Biochemist: Which surface of this Arthrobacter C40 family peptidase does the antibody Fv cover?
Target: MAAAVSYARARVGAPYFYQWGGNGPRGYDCSGLVQQAFASGGISLPRTASAQFYAAQSHVPLSQAQFGDLVFWGEGAGIWHVAIYVGNNTVVNALNPSQGILEVNLANMSGMGALNPLAARF
Starting Fv: VH: QVQLVQSGAEVKKPGASVKVSCETSGYTFTMFVISWVRQAPGHGLEWMGWIQPIDGEANYAQKLQGRVTMTTDTSTSTAYMELRSLRSDDTAVYYCARLVSHDMLLLYWGQGTLVTVSS VL: DIQMTQSPSSVSASVGDRVTITCRASQGIKLDLAWFQHKPGKAPKLLIYAAKFLDSGVPSRFSGSGSGTDFTLTISSLQPEDFATYYCQQEESTIITFGQGTRLEIK

Here is the predicted structure of the unmutated complex.
Amino acid sequence: MAAAVSYARARVGAPYFYQWGGNGPRGYDCSGLVQQAFASGGISLPRTASAQFYAAQSHVPLSQAQFGDLVFWGEGAGIWHVAIYVGNNTVVNALNPSQGILEVNLANMSGMGALNPLAARF
Amino acid sequence: QVQLVQSGAEVKKPGASVKVSCETSGYTFTMFVISWVRQAPGHGLEWMGWIQPIDGEANYAQKLQGRVTMTTDTSTSTAYMELRSLRSDDTAVYYCARLVSHDMLLLYWGQGTLVTVSS
Amino acid sequence: DIQMTQSPSSVSASVGDRVTITCRASQGIKLDLAWFQHKPGKAPKLLIYAAKFLDSGVPSRFSGSGSGTDFTLTISSLQPEDFATYYCQQEESTIITFGQGTRLEIK
């Protein structure tokens, strides 16, 4: 988990940026950043956010999310965003073209629609 | 409820162009990528390209490079696909489909637009 | 590009039969595969995403399996409404590719 979070944090800000369909080395989308971050820690994840949700061994209530858990927006085939939880209600993610790759408190993401009630733990 | 409603059937001559519209509703248009897929009679589904409404960035299937342009109008939440220099083998049903944002899954589809190219 | 090869190209079957359709990717795509049903005059309909998970409202007689390069869609007891063409789609690359399709026809 520490390696994955370290990887994702190293991609915050320039020269790294949000790019739909990207999984590096400089442009990432939400699931591409997660895929590469976990690969740096020896865990091979699928490319899509929905497949990443279902690849986890366990799922826990979002209120019990821990460092390195994955947090999702949407449900089922409709899962459309994923982020890595870093503690203190905060995630690191590739958010969108204008915001880029950043750490952000989940309270500041309330306008993005429904959080999945479950986090994914590896 | 997500809906994609496409413009009506078209008949064109070889060498002409066609522009198919895809009016969307039930979601925030700029948050999701629109893809175009076609199916010629007797053939399978063929991906044509996608466009990101937020910044207008598009990517086209290699076989269609130079003949296709995809655009959006955010004020009407409408995506467009224009195919130029039409040939008879461009006769197909053309679909717009919304991707799940940040994923390559074609979850919501328009009803399809038949384009017939005949001399 | 990731090429997707479906087999067979067509199947003739009767109501009640078990039908199996396969899809092979030209390179590993982990679980990044979807299955679609397509009927004439209708838009394609998502059946399976992430190789094995049913979309909402899809009957349980449909199932998907596989990972890596080899994937299978199974219909356990064919119903009259299941006669259609089925496509796999890889979800790994932004250059989206489909299998060539498998036409399922009534015997």
């Amino acid at each position: 988990m520490a390696a994955a979070v370290s990887y994702a944090r190293a991609r915050v800000g320039a020269p790294y940026f949000y790019q739909w369909g990207g999984n590096g080395p400089r442009g990432y989308d939400c699931s591409g950043l997660v895929q590469q971050a976990f690969a740096s820690g020896g865990i091979s994840l699928p490319r899509t956010a929905s497949a990443q949700f279902y690849a986890a061994q366990s799922h826990v209530p979002l209120s019990q999310a821990q460092f390195g858990d994955l947090v999702f927006w949407g449900e089922g085939a409709g899962i459309w965003h994923v982020a890595i939880y870093v503690g203190n209600n905060t995630v690191v993610n590739a958010l969108n073209p204008s915001q880029g790759i950043l750490e952000v408190n989940l309270a500041n993401m309330s306008g993005m629609g429904a959080l999945n009630p479950l986090a994914a733990r590896f | 409820q997500v809906q994609l409603v496409q413009s009506g059937a078209e008949v064109k001559k070889p060498g002409a162009s066609v522009k198919v519209s895809c009016e969307t509703s039930g979601y925030t248009f700029t948050m999701f990528v629109i893809s175009w897929v076609r199916q010629a009679p007797g053939h399978g589904l063929e991906w044509m390209g996608w466009i990101q409404p937020i910044d207008g960035e598009a990517n086209y299937a290699q076989k269609l490079q130079g003949r296709v342009t995809m655009t959006t109008d955010t004020s009407t939440s409408t995506a467009y696909m224009e195919l130029r220099s039409l040939r008879s083998d461009d006769t197909a049903v053309y679909y717009c489909a919304r991707l799940v944002s940040h994923d390559m899954l074609l979850l919501y589809w328009g009803q399809g637009t038949l384009v017939t190219v005949s001399s | 590009d990731i090429q997707m090869t479906q087999s067979p190209s067509s199947v003739s079957a009767s109501v009640g039969d078990r039908v199996t359709i396969t899809c092979r990717a030209s390179q590993g795509i982990k679980l990044d595969l979807a299955w679609f049903q397509h009927k004439p005059g209708k838009a394609p309909k998502l059946l399976i995403y992430a190789a094995k998970f049913l979309d909402s409202g899809v009957p349980s007689r449909f199932s998907g399996s596989g990972s890596g390069t080899d994937f299978t869609l199974t219909i356990s007891s064919l119903q009259p409404e299941d006669f259609a063409t089925y496509y796999c789609q890889q979800e790994e690359s932004t250059i989206i590719t489909f299998g060539q399709g498998t036409r399922l026809e009534i015997k």

Structural biologist: Mostly loops and short helical stretches. The heavy chain lies against W20, W80 and the area around C30, while the light chain covers L45 to Y54. H: and L: mark the antibody chains, each numbered sequentially, and unprefixed residues are the target's. All structures and binding effects here come from computation, not measurement.

Biochemist: Is a design with H:H102M, H:D103I, H:L105M and L:E92D worth pursuing?

Structural biologist: No, it is predicted to bind far worse. Originally H:H102 hydrogen-bonds to Y18, and H:D103 to the A49 backbone. Greasy replacements cannot make those side-chain bonds, but the new complex is too uncertain to assign blame.

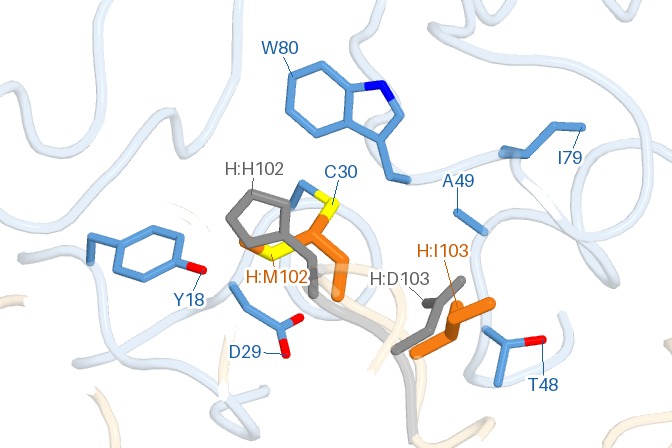
H:H102M and H:D103I near Y18, C30 and A49, with old side chains gray, new ones orange and target residues blue. Here and below, any dashes link polar atoms that lie close in one sampled model; only those that persist from model to model count as bonds in the text.

Biochemist: Do H:M31R and L:F53Y reduce the hold on the target?

Structural biologist: No, the predicted hold becomes firmer, making this the working design. The positions still rest against W80 and Y54, respectively. Arginine can pair favorably with an aromatic ring, and H:D103 gains hydrogen bonds to S50, though neither change is tested alone.

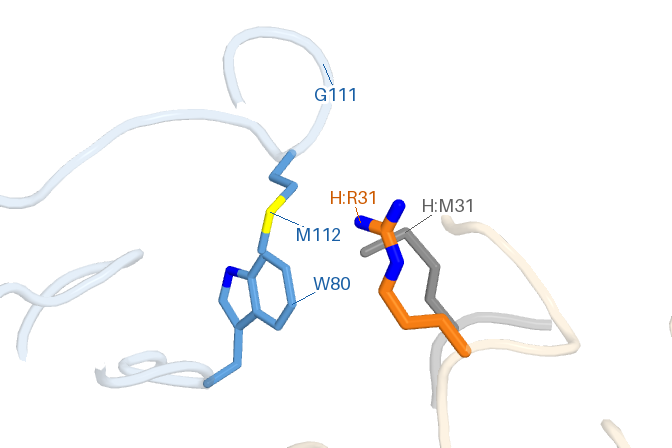
H:M31R with W80, G111 and M112.

Biochemist: Describe the effect of H:V100T, H:H102P, H:D103S and L:E92K on affinity.

Structural biologist: Predicted affinity rises, and all four carry forward. H:P102 gives up the Y18 hydrogen bond but stays against D29 and C30, H:S103 keeps only the T48 contact, and H:T100 adds G78. L:K92 still touches R47. Proline may stiffen CDR-H3 enough to offset the lost bonds.

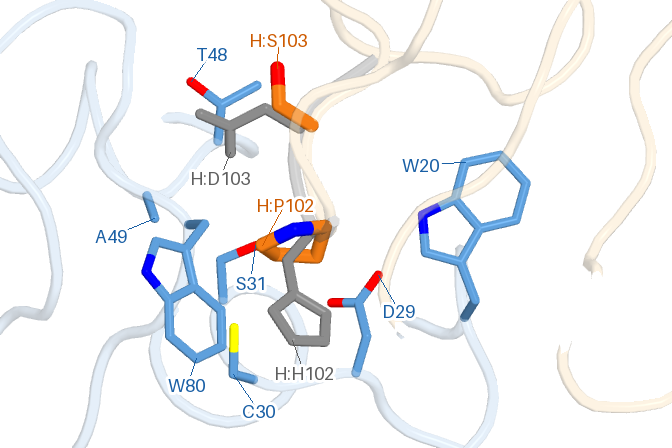
H:H102P and H:D103S near D29, C30 and T48.

Biochemist: Are H:V33A, H:Q52Y, L:I29L and L:K30Q an upgrade or a downgrade?

Structural biologist: A predicted upgrade, and the new working design. Both heavy-chain positions still touch W20, and alanine may leave room for the tyrosine ring. L:Q30 keeps lysine's hydrogen bond to S44 and adds one to the L45 backbone. Position L:29 has no lasting target contact either way.

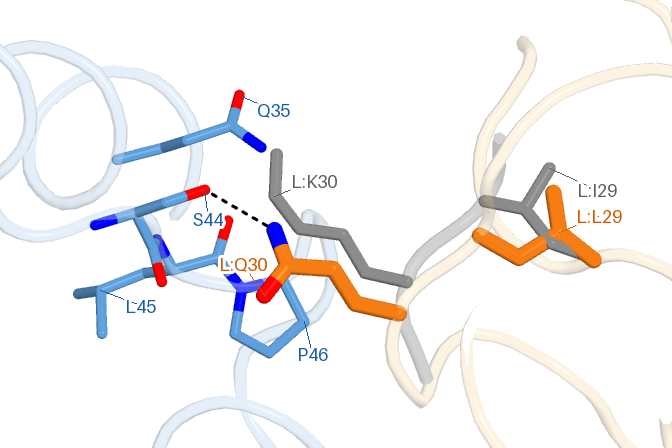
L:K30Q and L:I29L with S44, L45 and P46.

Biochemist: Is it worth pursuing H:Y52E, H:P102I, L:D32G and L:K92D?

Structural biologist: No, modelled binding is much worse, with no reliable placement on the target. The changes remove the ring beside W20, the proline at C30, the aspartate bonding to R47 and T48, and the lysine at R47. Any could matter.

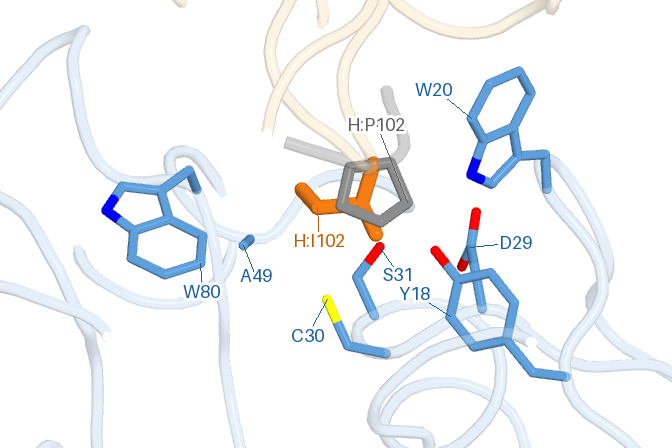
H:P102I near D29, C30 and W80.

Biochemist: Do H:I54P and L:K52A loosen the hold?

Structural biologist: No, it is expected to tighten, so both join the working design. Proline only grazes P97, where isoleucine packed, and position L:52 stays clear of the target. H:F32 gains contact with W20, but the contacts offer little explanation.

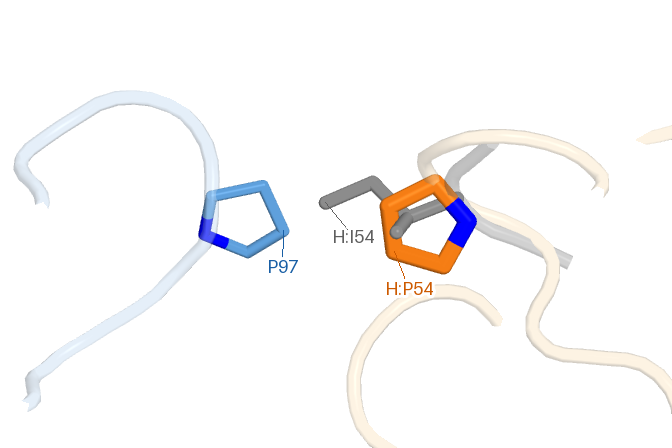
H:I54P beside P97.

Biochemist: What happens to affinity with H:S101V and H:P102I?

Structural biologist: Predicted affinity falls sharply. H:V101 trades W80 contact for a backbone hydrogen bond to W20. H:I102 leaves D29 and reaches S31, A49, I79 and W80, while H:F32 loses W20 and H:T100 loses G78. Branched side chains may distort the loop despite their new contacts.

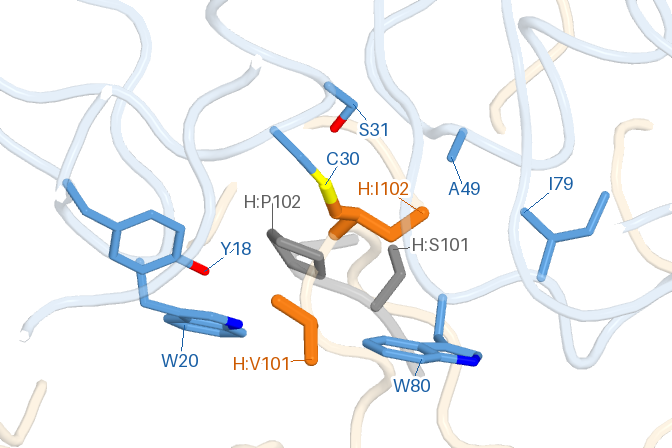
H:P102I and H:S101V near W20, C30 and W80.

Biochemist: Upgrade or downgrade for H:E57D with H:M104P?

Structural biologist: A computed downgrade. H:E57 only brushes Q19, and the shorter aspartate loses even that. H:M104 packs against W20, whereas proline merely skims T48. Losing methionine's flexible, nonpolar contact with tryptophan seems the likelier cost.

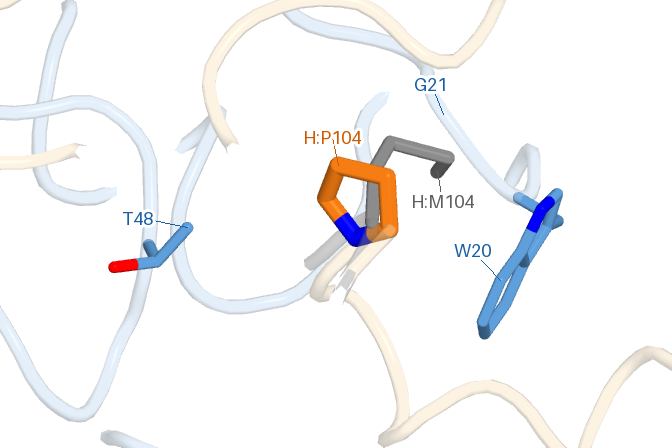
H:M104P with W20, G21 and T48.

Biochemist: Are H:R31S, H:Y52N, L:D32N and L:K92H worth taking further?

Structural biologist: No, predicted binding is far worse, and the model gives no dependable arrangement. Smaller residues replace the arginine at W80 and the tyrosine now spanning Y18, W20 and P97. Both light-chain changes remove a charge beside R47. Their effects cannot be separated.

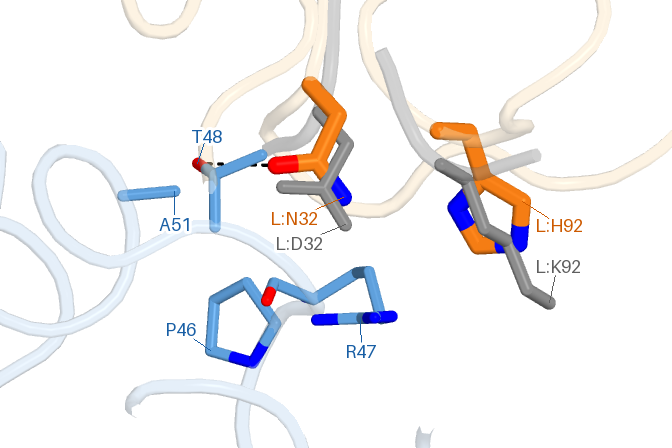
L:D32N and L:K92H near P46, R47 and T48.

Biochemist: Do H:T100Y and L:D55M weaken the hold?

Structural biologist: Yes, the modelled hold is reduced. Threonine touches G78, while tyrosine spreads from A77 to W80. L:M55 presses on A77, which aspartate hardly reaches. H:L107 loses A77 and L:Y49 loses S50, suggesting that the added bulk displaces neighbors.

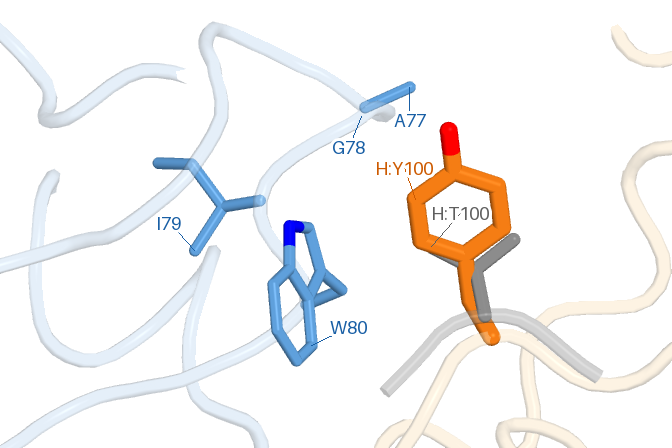
H:T100Y beside A77, G78, I79 and W80.

Biochemist: Describe the effect of H:A33F, H:Y52S, L:Q30K and L:E91D.

Structural biologist: Predicted affinity drops steeply. H:F33 still touches W20, but H:S52 loses all of tyrosine's contacts, so a ring at H:33 may be no substitute. L:K30 loses the L45 backbone bond, and position L:91 remains marginal at T48.

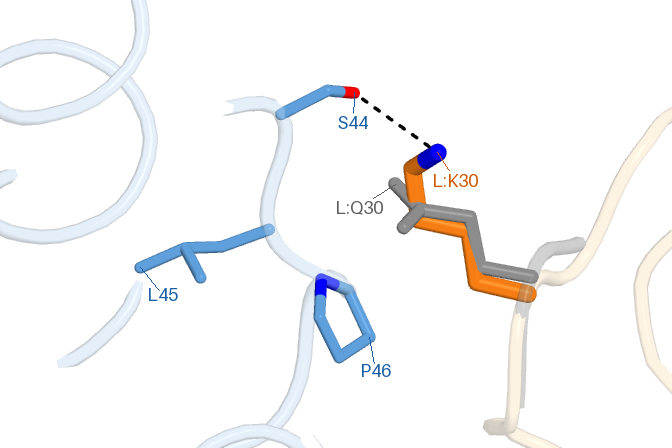
L:Q30K with S44, L45 and P46.

Biochemist: Is L:Q30G with L:E91D an upgrade or a downgrade?

Structural biologist: A large predicted downgrade. Glycine loses glutamine's hydrogen bonds to S44 and L45 and its contact with P46, a plausible cause. L:D91 sits closer against T48 than glutamate does, but it also appears in the previous design and may contribute.

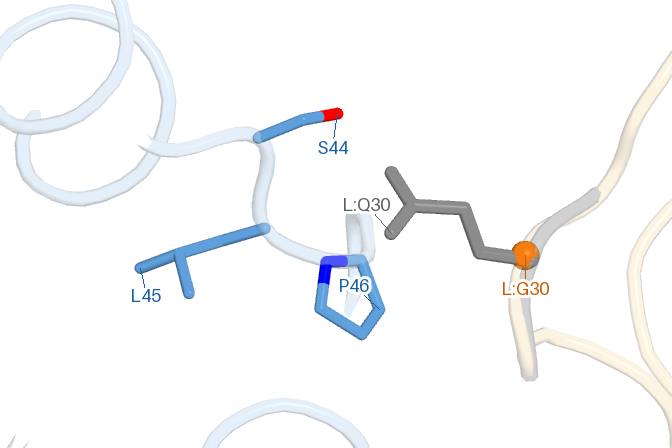
L:Q30G beside S44, L45 and P46.

Biochemist: Is H:A33N with L:D32M worth pursuing?

Structural biologist: No, it is expected to bind worse. H:N33 keeps the W20 contact. L:M32 lies along P46, R47, T48 and A51 but cannot reproduce aspartate's hydrogen bonds to the R47 and T48 backbone and the T48 side chain. That patch probably prefers an acceptor.

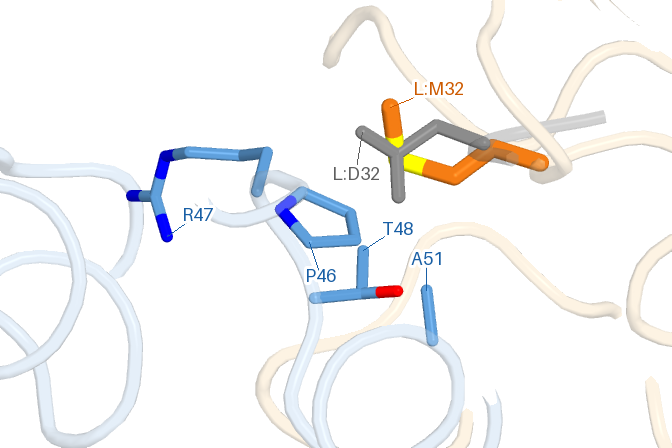
L:D32M with P46, R47, T48 and A51.

Biochemist: Do H:E57D, H:T100V, L:Q30K and L:E91L reduce the hold?

Structural biologist: No, the predicted hold is about the same, and the working design stays. H:D57 loses the faint Q19 contact, H:V100 swaps G78 for W80, and L:L91 settles against T48. L:K30 loses the L45 bond but keeps the S44 one. Unless effects cancel, H:E57D and L:Q30K probably contribute little to the earlier losses.

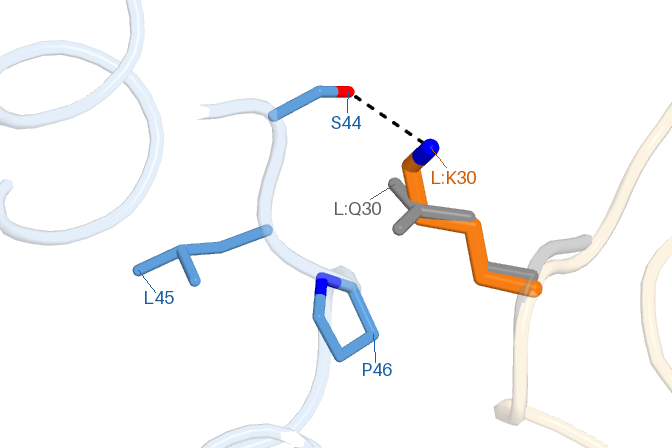
L:Q30K near S44, L45 and P46.

Biochemist: How does affinity respond to H:R31K, H:Y52F, H:S101K and L:L31G?

Structural biologist: Predicted affinity falls a long way. H:K31 and H:F52 retain their predecessors' contacts. H:K101 extends beyond serine's W80 contact to Y18, W20 and the L95 backbone, possibly burying a charge among aromatic rings. L:G31 loses leucine's packing against Y54 and A55, which could also be costly.

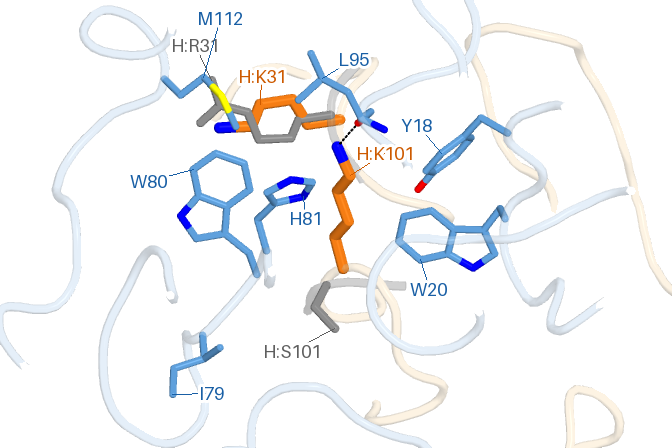
H:S101K and H:R31K near Y18, W20, W80 and L95.

Biochemist: Which design is best overall?

Structural biologist: The working design completed by H:I54P and L:K52A. It also carries H:M31R, H:V33A, H:Q52Y, H:V100T, H:H102P, H:D103S, L:I29L, L:K30Q, L:F53Y and L:E92K. It is predicted to bind far better than the start, with a confidently modelled interface.
Final Fv: VH: QVQLVQSGAEVKKPGASVKVSCETSGYTFTRFAISWVRQAPGHGLEWMGWIYPPDGEANYAQKLQGRVTMTTDTSTSTAYMELRSLRSDDTAVYYCARLTSPSMLLLYWGQGTLVTVSS VL: DIQMTQSPSSVSASVGDRVTITCRASQGLQLDLAWFQHKPGKAPKLLIYAAAYLDSGVPSRFSGSGSGTDFTLTISSLQPEDFATYYCQQEKSTIITFGQGTRLEIK

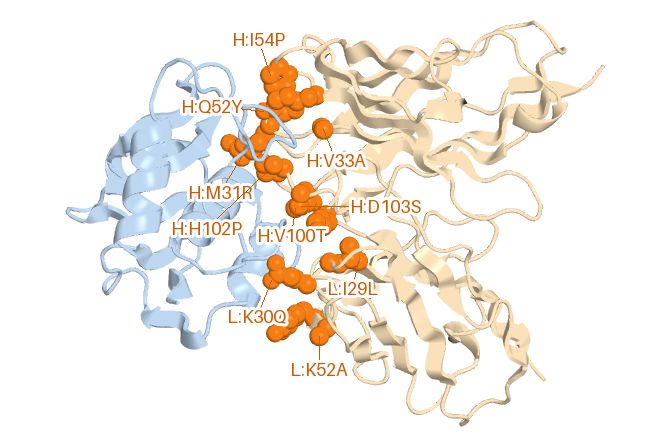
The final complex, with the target pale blue, the binder pale orange and side chains that differ from the start as orange spheres.

Biochemist: What does this target want from a binder?

Structural biologist: The predictions favor aromatic and nonpolar packing around W20, from H:F32, H:W50, H:Y52, H:L99 and H:M104 alongside a small H:A33, with H:R31 against W80. They prefer compact residues from H:100 to H:103, including proline at D29 and C30. On the light chain, they favor a long polar side chain at L:30 for S44, aspartate at L:32 for R47 and T48, and L:L31, L:Y49 and L:Y53 against Y54.

They disfavor extra bulk at H:100 and H:101, isoleucine at H:102, losing the ring at H:52, replacing L:D32, and glycine at L:30 or L:31. Since changes always come in groups, these preferences are inferences.